User: The target is an Rrf2 family transcriptional regulator from Bacteria candidate phyla.

Target sequence: MYKICLIYEMATRKVGFMKMSTRSRYGLRMLLDLARYPRDQFIPLRVIASKLGLSKKYLERIARTLESHDLITAVKGVKGGYQLKDDPTGIKISEVLSALEGNLALSECLTTDCARQDDCLASRFWIKLGQNISSYLDRQTLADLMKEA

Starting binder: NRIKRKMILSFLKFLIQLQPIPNPKLQKLVEENEDNEDDKEVDKVVEKVLKKKIPPDDPLYIFIIKELQ

This is the structural model for those sequences.
Amino acid sequence: MYKICLIYEMATRKVGFMKMSTRSRYGLRMLLDLARYPRDQFIPLRVIASKLGLSKKYLERIARTLESHDLITAVKGVKGGYQLKDDPTGIKISEVLSALEGNLALSECLTTDCARQDDCLASRFWIKLGQNISSYLDRQTLADLMKEA
Amino acid sequence: NRIKRKMILSFLKFLIQLQPIPNPKLQKLVEENEDNEDDKEVDKVVEKVLKKKIPPDDPLYIFIIKELQ
Repeated sequence: MYKICLIYEMATRKVGFMKMSTRSRYGLRMLLDLARYPRDQFIPLRVIASKLGLSKKYLERIARTLESHDLITAVKGVKGGYQLKDDPTGIKISEVLSALEGNLALSECLTTDCARQDDCLASRFWIKLGQNISSYLDRQTLADLMKEA
Repeated sequence: NRIKRKMILSFLKFLIQLQPIPNPKLQKLVEENEDNEDDKEVDKVVEKVLKKKIPPDDPLYIFIIKELQ
């Protein structure tokens, strides 16, 4: 009898650890929106907020997080705004999610430390799935997501 | 194995959210099948989502399809 353990219940109840937070969804959409503009253009926050249907205040919090992780550059002032720090082909999705989710349970459940060796088959599958997902996210770029539009 | 399918569906919900434009129909399809006990129906949903999101030659695609067999 394999252990149908707390890991299975945590994974099914904690489907949300694989679910992007609202902050992560809008942070990713902000980056994708910026990627559509020429790289030498700074885009005012109000323009981005209008396009995403968000308040400026909420988007400012997301922008601070992205800037602190070197994903965007901000310029102050009346003619200021935001632009991507790097070309979309050089921005890995794993980097984006790490910045927006922080050091989250996603990595906890997807690491080998999450389960013991004598755990059930479900635990081993979960670890293998997590390793494959992490590898996939490491090779996906912002440019790759732009192509899906 | 039903546990594997639930874990794969959880990932697919996440993967659907990694797109520029929300796809609520596809997200609802996955959500409706999270508790579906019919493995054949779940496998069809999994394949449908994978084909839309991941190239068939990607290691993640191959891994998931192999685990459903």

Reply: All structures and binding effects discussed here are computed, not measured.

User: The first candidate is I54F, in a binder loop where Ile54 rests against the target's Tyr136. How does it fare?

Reply: Predicted binding is reduced. Phe54 still meets Tyr136, but binder Asp58 and Pro59 lose their packing on target Tyr136 and Arg139, and binder Phe11 leaves target Met18. The bulkier ring may displace its neighbours.

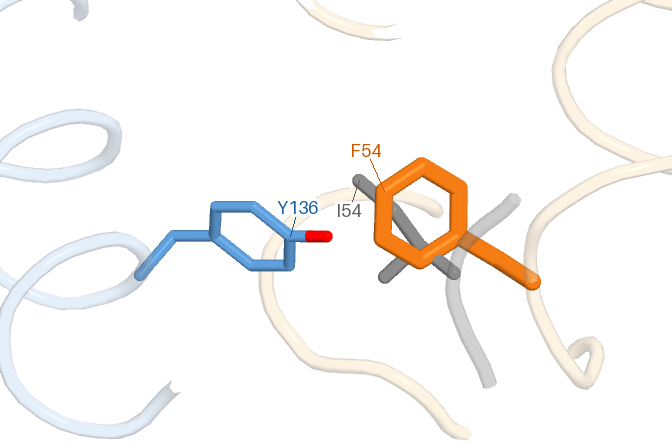
I54F beside target Tyr136, with the old side chain gray, the new one orange and target residues blue. Only one of the repeated predictions is pictured each time, with dashes for its possible hydrogen bonds; only those that persist from model to model count as bonds in the text.

User: What about D58N? Binder Asp58 packs against target Tyr136 and forms a salt bridge with Arg139.

Reply: It scores below the starting design. Asn58 only grazes Tyr136, and both the bridge and binder Pro59's contact with Arg139 disappear. Asparagine is similar in size but neutral, so the charge probably matters.

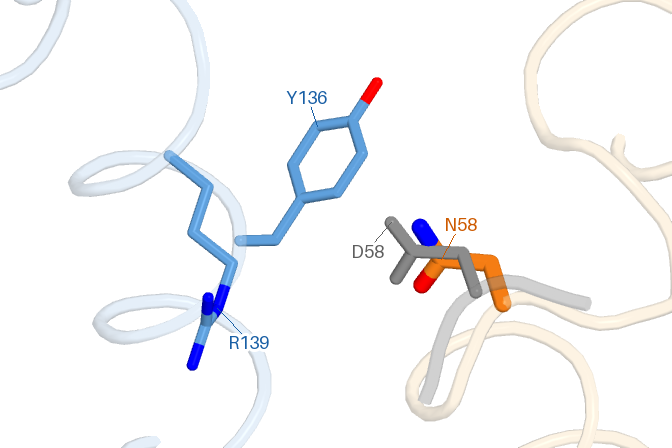
D58N with target Tyr136 and Arg139.

User: And F11V with L60Q? Phe11, in the binder's first helix, touches target Met18 and Ile133; Leu60, in its fourth, touches Asn132 and Tyr136.

Reply: The modelled interface deteriorates sharply, leaving no reliable pose. Shrinking one hydrophobic side chain and making another polar could each undermine packing.

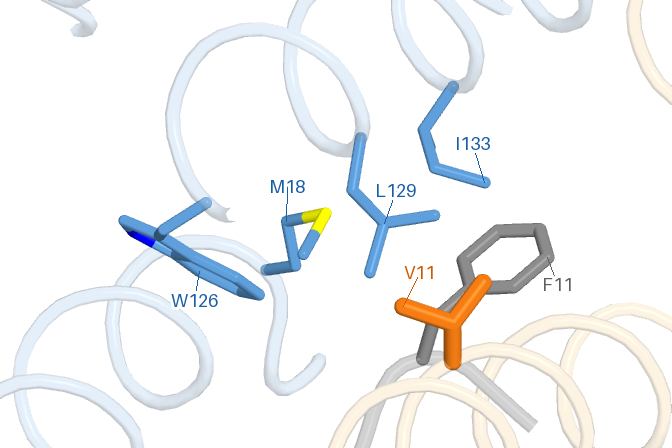
F11V with target Met18, Trp126, Leu129 and Ile133.

User: Next come Q17E, P59K and E67I. Binder Gln17 hydrogen-bonds to the target's Met20 backbone and lies against Met20 and Arg25. Pro59 contacts target Arg139, and Glu67 contacts Phe125.

Reply: Predicted binding is greatly reduced, and the binder's placement becomes uncertain. Glutamate lacks glutamine's hydrogen-bond donor, and lysine could repel Arg139, but no replacement can be singled out.

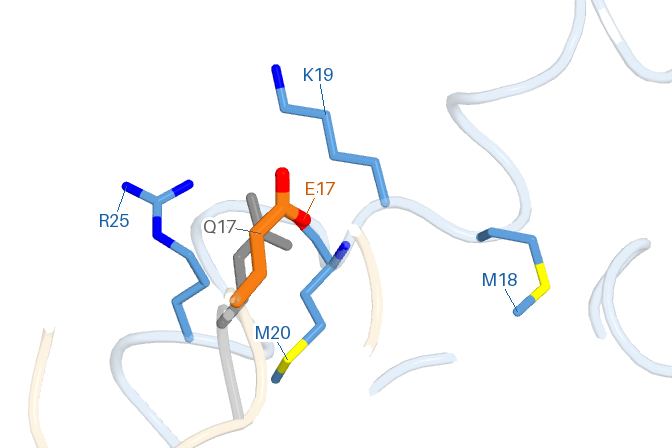
Q17E overlaid on the earlier pose, with target Met18, Lys19, Met20 and Arg25.

User: What does S10D do? Ser10, in the binder's first helix, sits against target Val15.

Reply: The modelled interface improves, making this the working design. Asp10 lightly touches Phe17 and Met18 in a target loop. Its carboxylate may suit the backbone NH groups there, though such faint contacts leave the reason open.

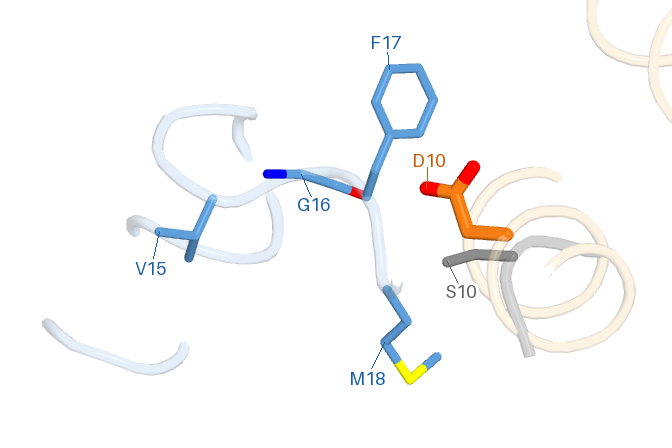
S10D with target Val15, Gly16, Phe17 and Met18.

User: How about F11L with I64Q? Binder Phe11 packs against target Met18 and Ile133, while Ile64, in the fourth helix, has no consistent target contact.

Reply: This scores far below the working design, with no dependable pose. Leucine may underfill the ring's space, or Gln64 may unsettle the binder's own fold.

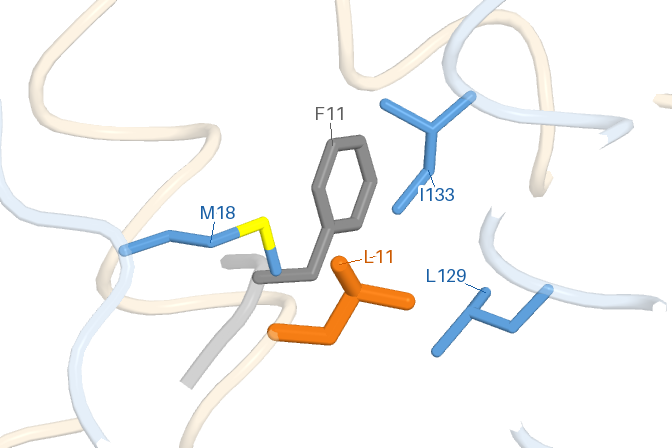
F11L overlaid on the earlier pose, with target Met18, Leu129 and Ile133.

User: Then K13R with K53Y? Binder Lys13 has no lasting target contact, and Lys53, in the third helix, forms a salt bridge with target Glu148.

Reply: Predicted binding is improved, and both replacements carry forward. The bridge is gone, and Arg13 and Tyr53 merely brush target Gly16 and Tyr136, respectively. However, binder Ile3 gains target Ala11, and binder Met7 gains target Ile7 and Met10. The first helix may be better seated, though neither replacement can take the credit alone.

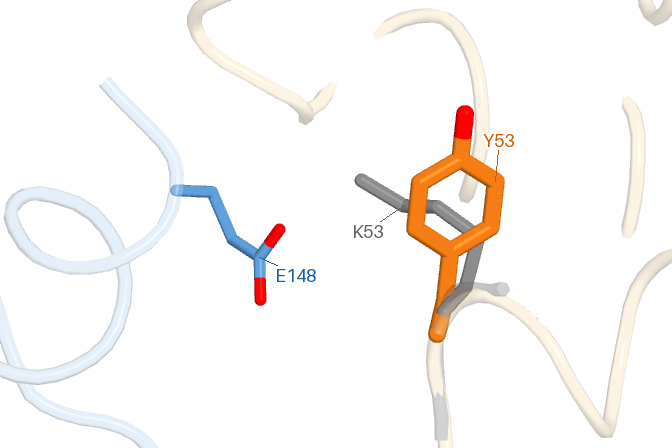
K53Y with target Glu148.

User: What happens with K6R? Binder Lys6 now just skims target Met10 and Ala11.

Reply: Predicted binding is essentially unchanged, so the working design stays. Arg6 hydrogen-bonds to the Met10 backbone, but binder Ile3 loses target Ala11 and binder Met7 loses target Ile7, perhaps cancelling the benefit.

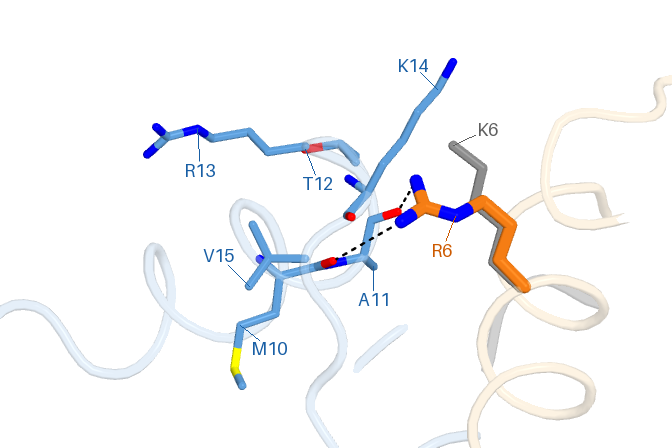
K6R with the target stretch from Met10 to Val15.

User: Suppose K6R comes with R2N and K4P? Besides Lys6's light contacts, binder Lys4 leans on target Phe125, while Arg2 makes no steady contact.

Reply: That scores above the working design and replaces it. Arg6 hydrogen-bonds to the backbones of target Met10 and Ala11 and packs against Ala11. Pro4 keeps the Phe125 contact, and Asn2 stays clear of the target. Since K6R alone made no difference, the gain seems to need at least one of the others. Proline often suits a helix's first turn, and asparagine can cap it.

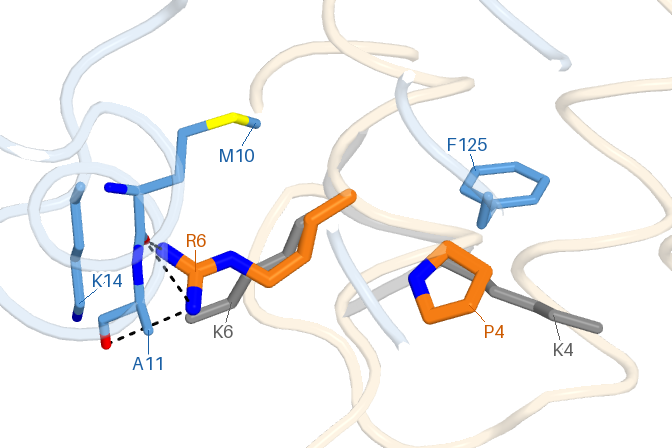
K6R and K4P with target Met10, Ala11, Lys14 and Phe125.

User: And F11Y with Y53P? Binder Phe11 still meets target Met18 and Ile133, and Tyr53 grazes Tyr136.

Reply: The modelled interface deteriorates severely, and no trustworthy pose emerges. The added hydroxyl may fit poorly among hydrophobic neighbours, or proline may distort the binder's third helix.

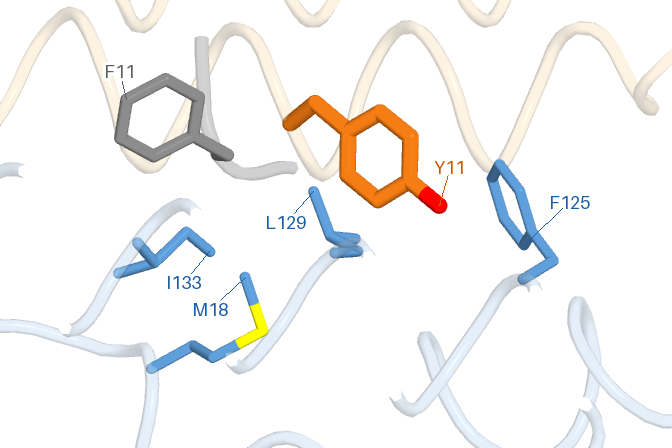
F11Y with target Met18, Phe125, Leu129 and Ile133.

User: How do R6N and L18Y fare? Binder Arg6 bonds to the target backbone at Met10 and Ala11; Leu18, in the first helix, nestles against target Met20, Leu28 and Ile93.

Reply: Predicted binding is reduced. Asn6 keeps only the Ala11 hydrogen bond and touches target Arg13. Tyr18 trades Ile93 for Leu137 and Leu145, while binder Met7 loses target Ile7 and binder Gln17 loses Met20. Asparagine's shorter reach or tyrosine's bulk could be responsible.

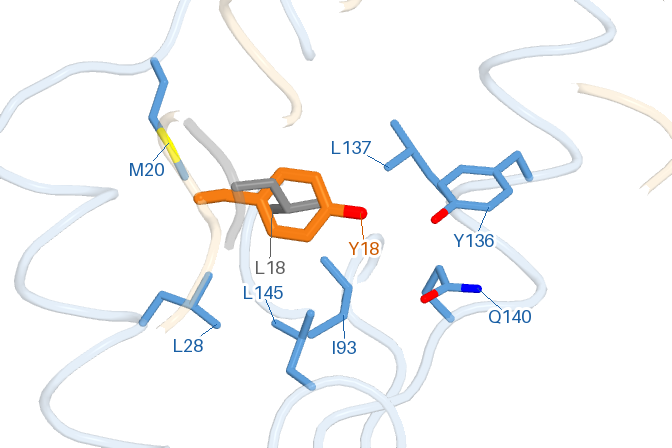
L18Y with target Met20, Leu28, Ile93, Tyr136, Leu137, Gln140 and Leu145.

User: What about I3M, L18I and P24K? Binder Ile3 touches target Ile7, Leu18 touches Met20, Leu28 and Ile93, and Pro24, in the second helix, has no regular contact.

Reply: Predicted binding is about the same, so none is kept. Met3 meets target Ala11, Ile18 swaps Ile93 for Leu145, and Lys24 stays off the target. Binder Met7, Pro20 and Asp35 lose target Phe17, Ala149 and Lys14, respectively. Keeping positions 3 and 18 hydrophobic may make these shifts tolerable.

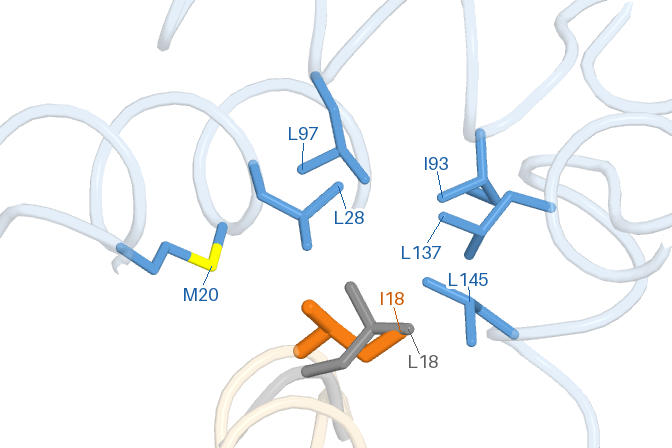
L18I with target Met20, Leu28, Ile93, Leu97, Leu137 and Leu145.

User: And I3M with K44E? Binder Ile3 rests on target Ile7, while Lys44, in the third helix, has no stable contact.

Reply: Again, predicted binding hardly moves, and the working design stands. Met3 reaches target Ala11 and Trp126, apparently exchanging one hydrophobic contact for others. Glu44 remains away from the interface.

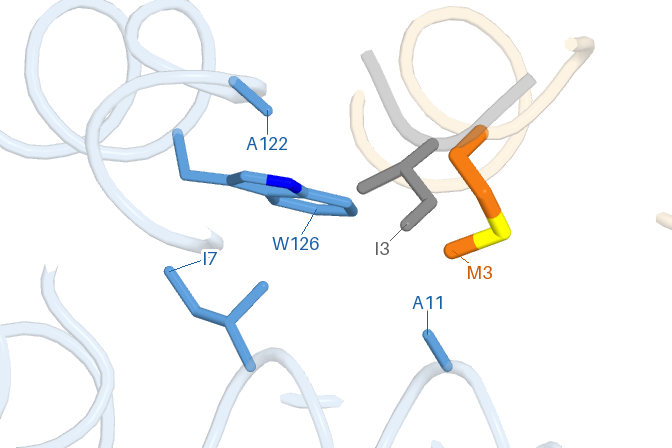
I3M with target Ile7, Ala11, Ala122 and Trp126.

User: What does I54F do in the current working design, where binder Ile54 still lies against target Tyr136?

Reply: The modelled interface deteriorates here too. Phe54 retains Tyr136, but binder Asp58 and Pro59 again lose their packing on target Tyr136 and Arg139. The repetition supports the idea that the ring crowds this corner.

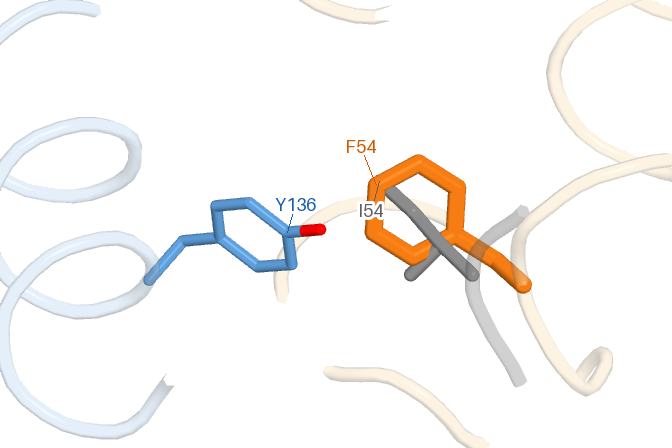
I54F with target Tyr136.

User: Next are R6P, L15A and I54L. Binder Arg6 hydrogen-bonds to target Met10 and Ala11, Leu15 skims Tyr136, and Ile54 packs against it.

Reply: The candidate scores far below the working design and has no convincing pose. Proline cannot make arginine's hydrogen bonds and may bend the first helix, while alanine could leave a cavity. Their effects cannot be separated from that of I54L.

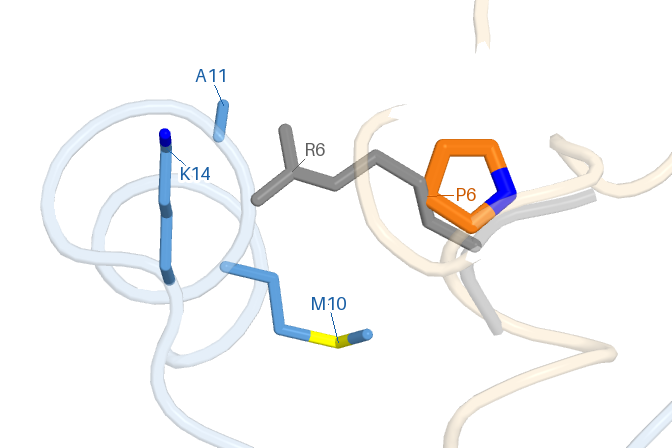
R6P overlaid on the earlier pose, with target Met10, Ala11 and Lys14.

User: How about R13W, Q19S and P22M? Binder Arg13 now hydrogen-bonds to the target's Met18 backbone. In the following binder loop, Gln19 brushes target Leu145 and Glu148, and Pro22 has no persistent contact.

Reply: Predicted binding is reduced. Trp13 lies against target Met18 and Lys19 without the hydrogen bond, Ser19 bonds to Glu148, and Met22 stays clear. Binder Leu18 and Ile21 gain target Leu97 and Glu148, but Met7 loses target Met10 and Phe17, and Asp10 loses Gly16. The gains may not offset a looser hold on the target loop.

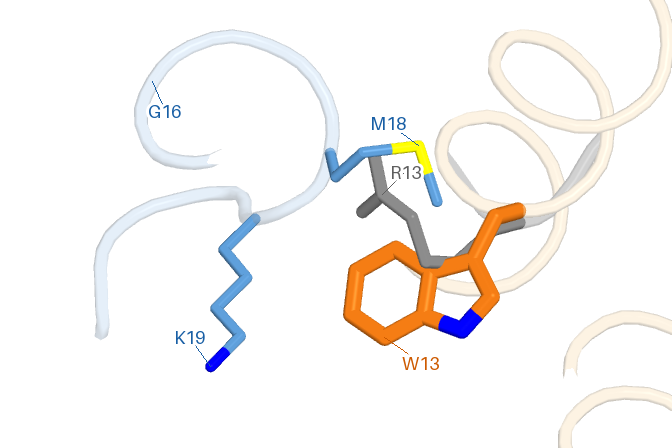
R13W with target Gly16, Met18 and Lys19.

User: And F11Y, D35E and L60F? Binder Phe11 contacts target Met18 and Ile133, Asp35 forms a salt bridge from a loop to Lys14, and Leu60 contacts Asn132 and Tyr136.

Reply: Predicted binding is greatly reduced. Tyr11 adds target Phe17, Leu106 and Leu129, and Phe60 adds Ile133, but Glu35 loses Lys14. Binder Arg13's hydrogen bond and Met7's contact with target Ile7 also vanish. The larger side chains may touch more while fitting less well.

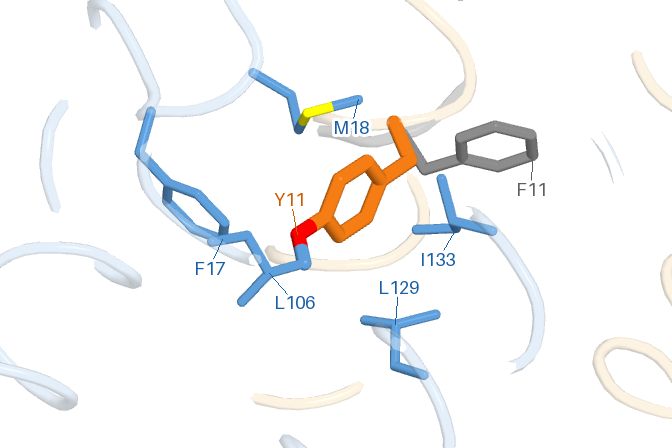
F11Y with target Phe17, Met18, Leu106, Leu129 and Ile133.

User: What about D58S, P59T and F63Y? Binder Asp58 engages target Tyr136 and Arg139, Pro59 rests on Arg139, and Phe63, in the fourth helix, lies against Phe125, Lys128, Leu129 and Asn132.

Reply: The modelled interface deteriorates markedly. Ser58 loses steady contact, Thr59 only grazes target Asn132, and Tyr63 keeps the same partners. Binder Met7 trades target Ile7 for Leu129, and Asp35 loses its packing on Lys14. Losing the Arg139 salt bridge plausibly contributes, as with D58N.

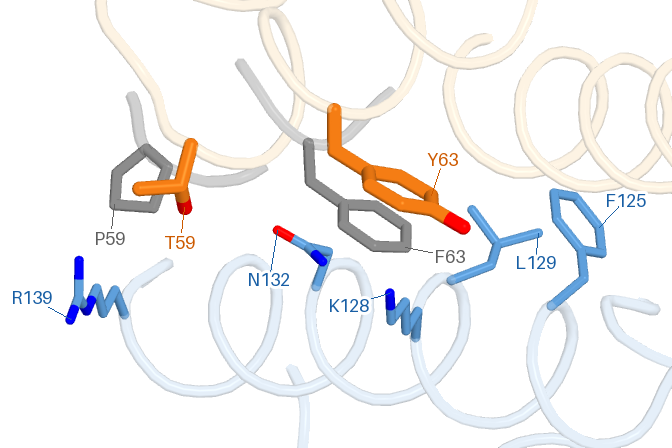
F63Y and P59T with target Phe125, Lys128, Leu129, Asn132 and Arg139.

User: Which design is best overall?

Reply: The one carrying R2N, K4P, K6R, S10D, K13R and K53Y. It scores far above the start, with a confidently predicted interface.

Final binder: NNIPRRMILDFLRFLIQLQPIPNPKLQKLVEENEDNEDDKEVDKVVEKVLKKYIPPDDPLYIFIIKELQ

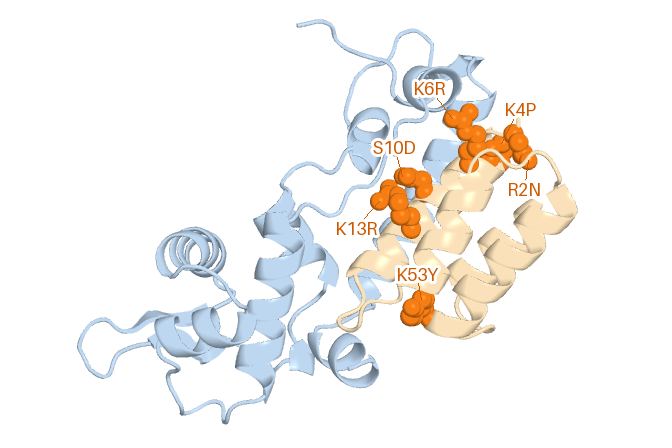
The final complex, with the target pale blue, the binder pale orange and side chains differing from the start as orange spheres.

User: What does this target want from a binder?

Reply: The predictions favor a hydrophobic face on the binder's first helix: Met7 against target Phe125 and Trp126, Phe11 against Met18 and Ile133, Phe14 against Met18, Met20 and Leu97, and an aliphatic residue at 18 against Met20 and Leu28. Alongside it, binder Arg6, Asp10 and Arg13 hydrogen-bond to the target backbone, and Asp35 pairs with target Lys14.

They also favor binder Leu60 and Phe63 along the target helix from Phe125 to Tyr136, Ile54 beside Tyr136, and a negative charge at 58 facing Arg139. Binder positions 3, 24 and 44 appear tolerant of the replacements tried.

The clearest predicted liabilities are phenylalanine at 54 and a neutral residue at 58. Every candidate replacing Phe11 also scores far below its working design, as do those placing proline at 6 or 53, although other replacements always accompany these.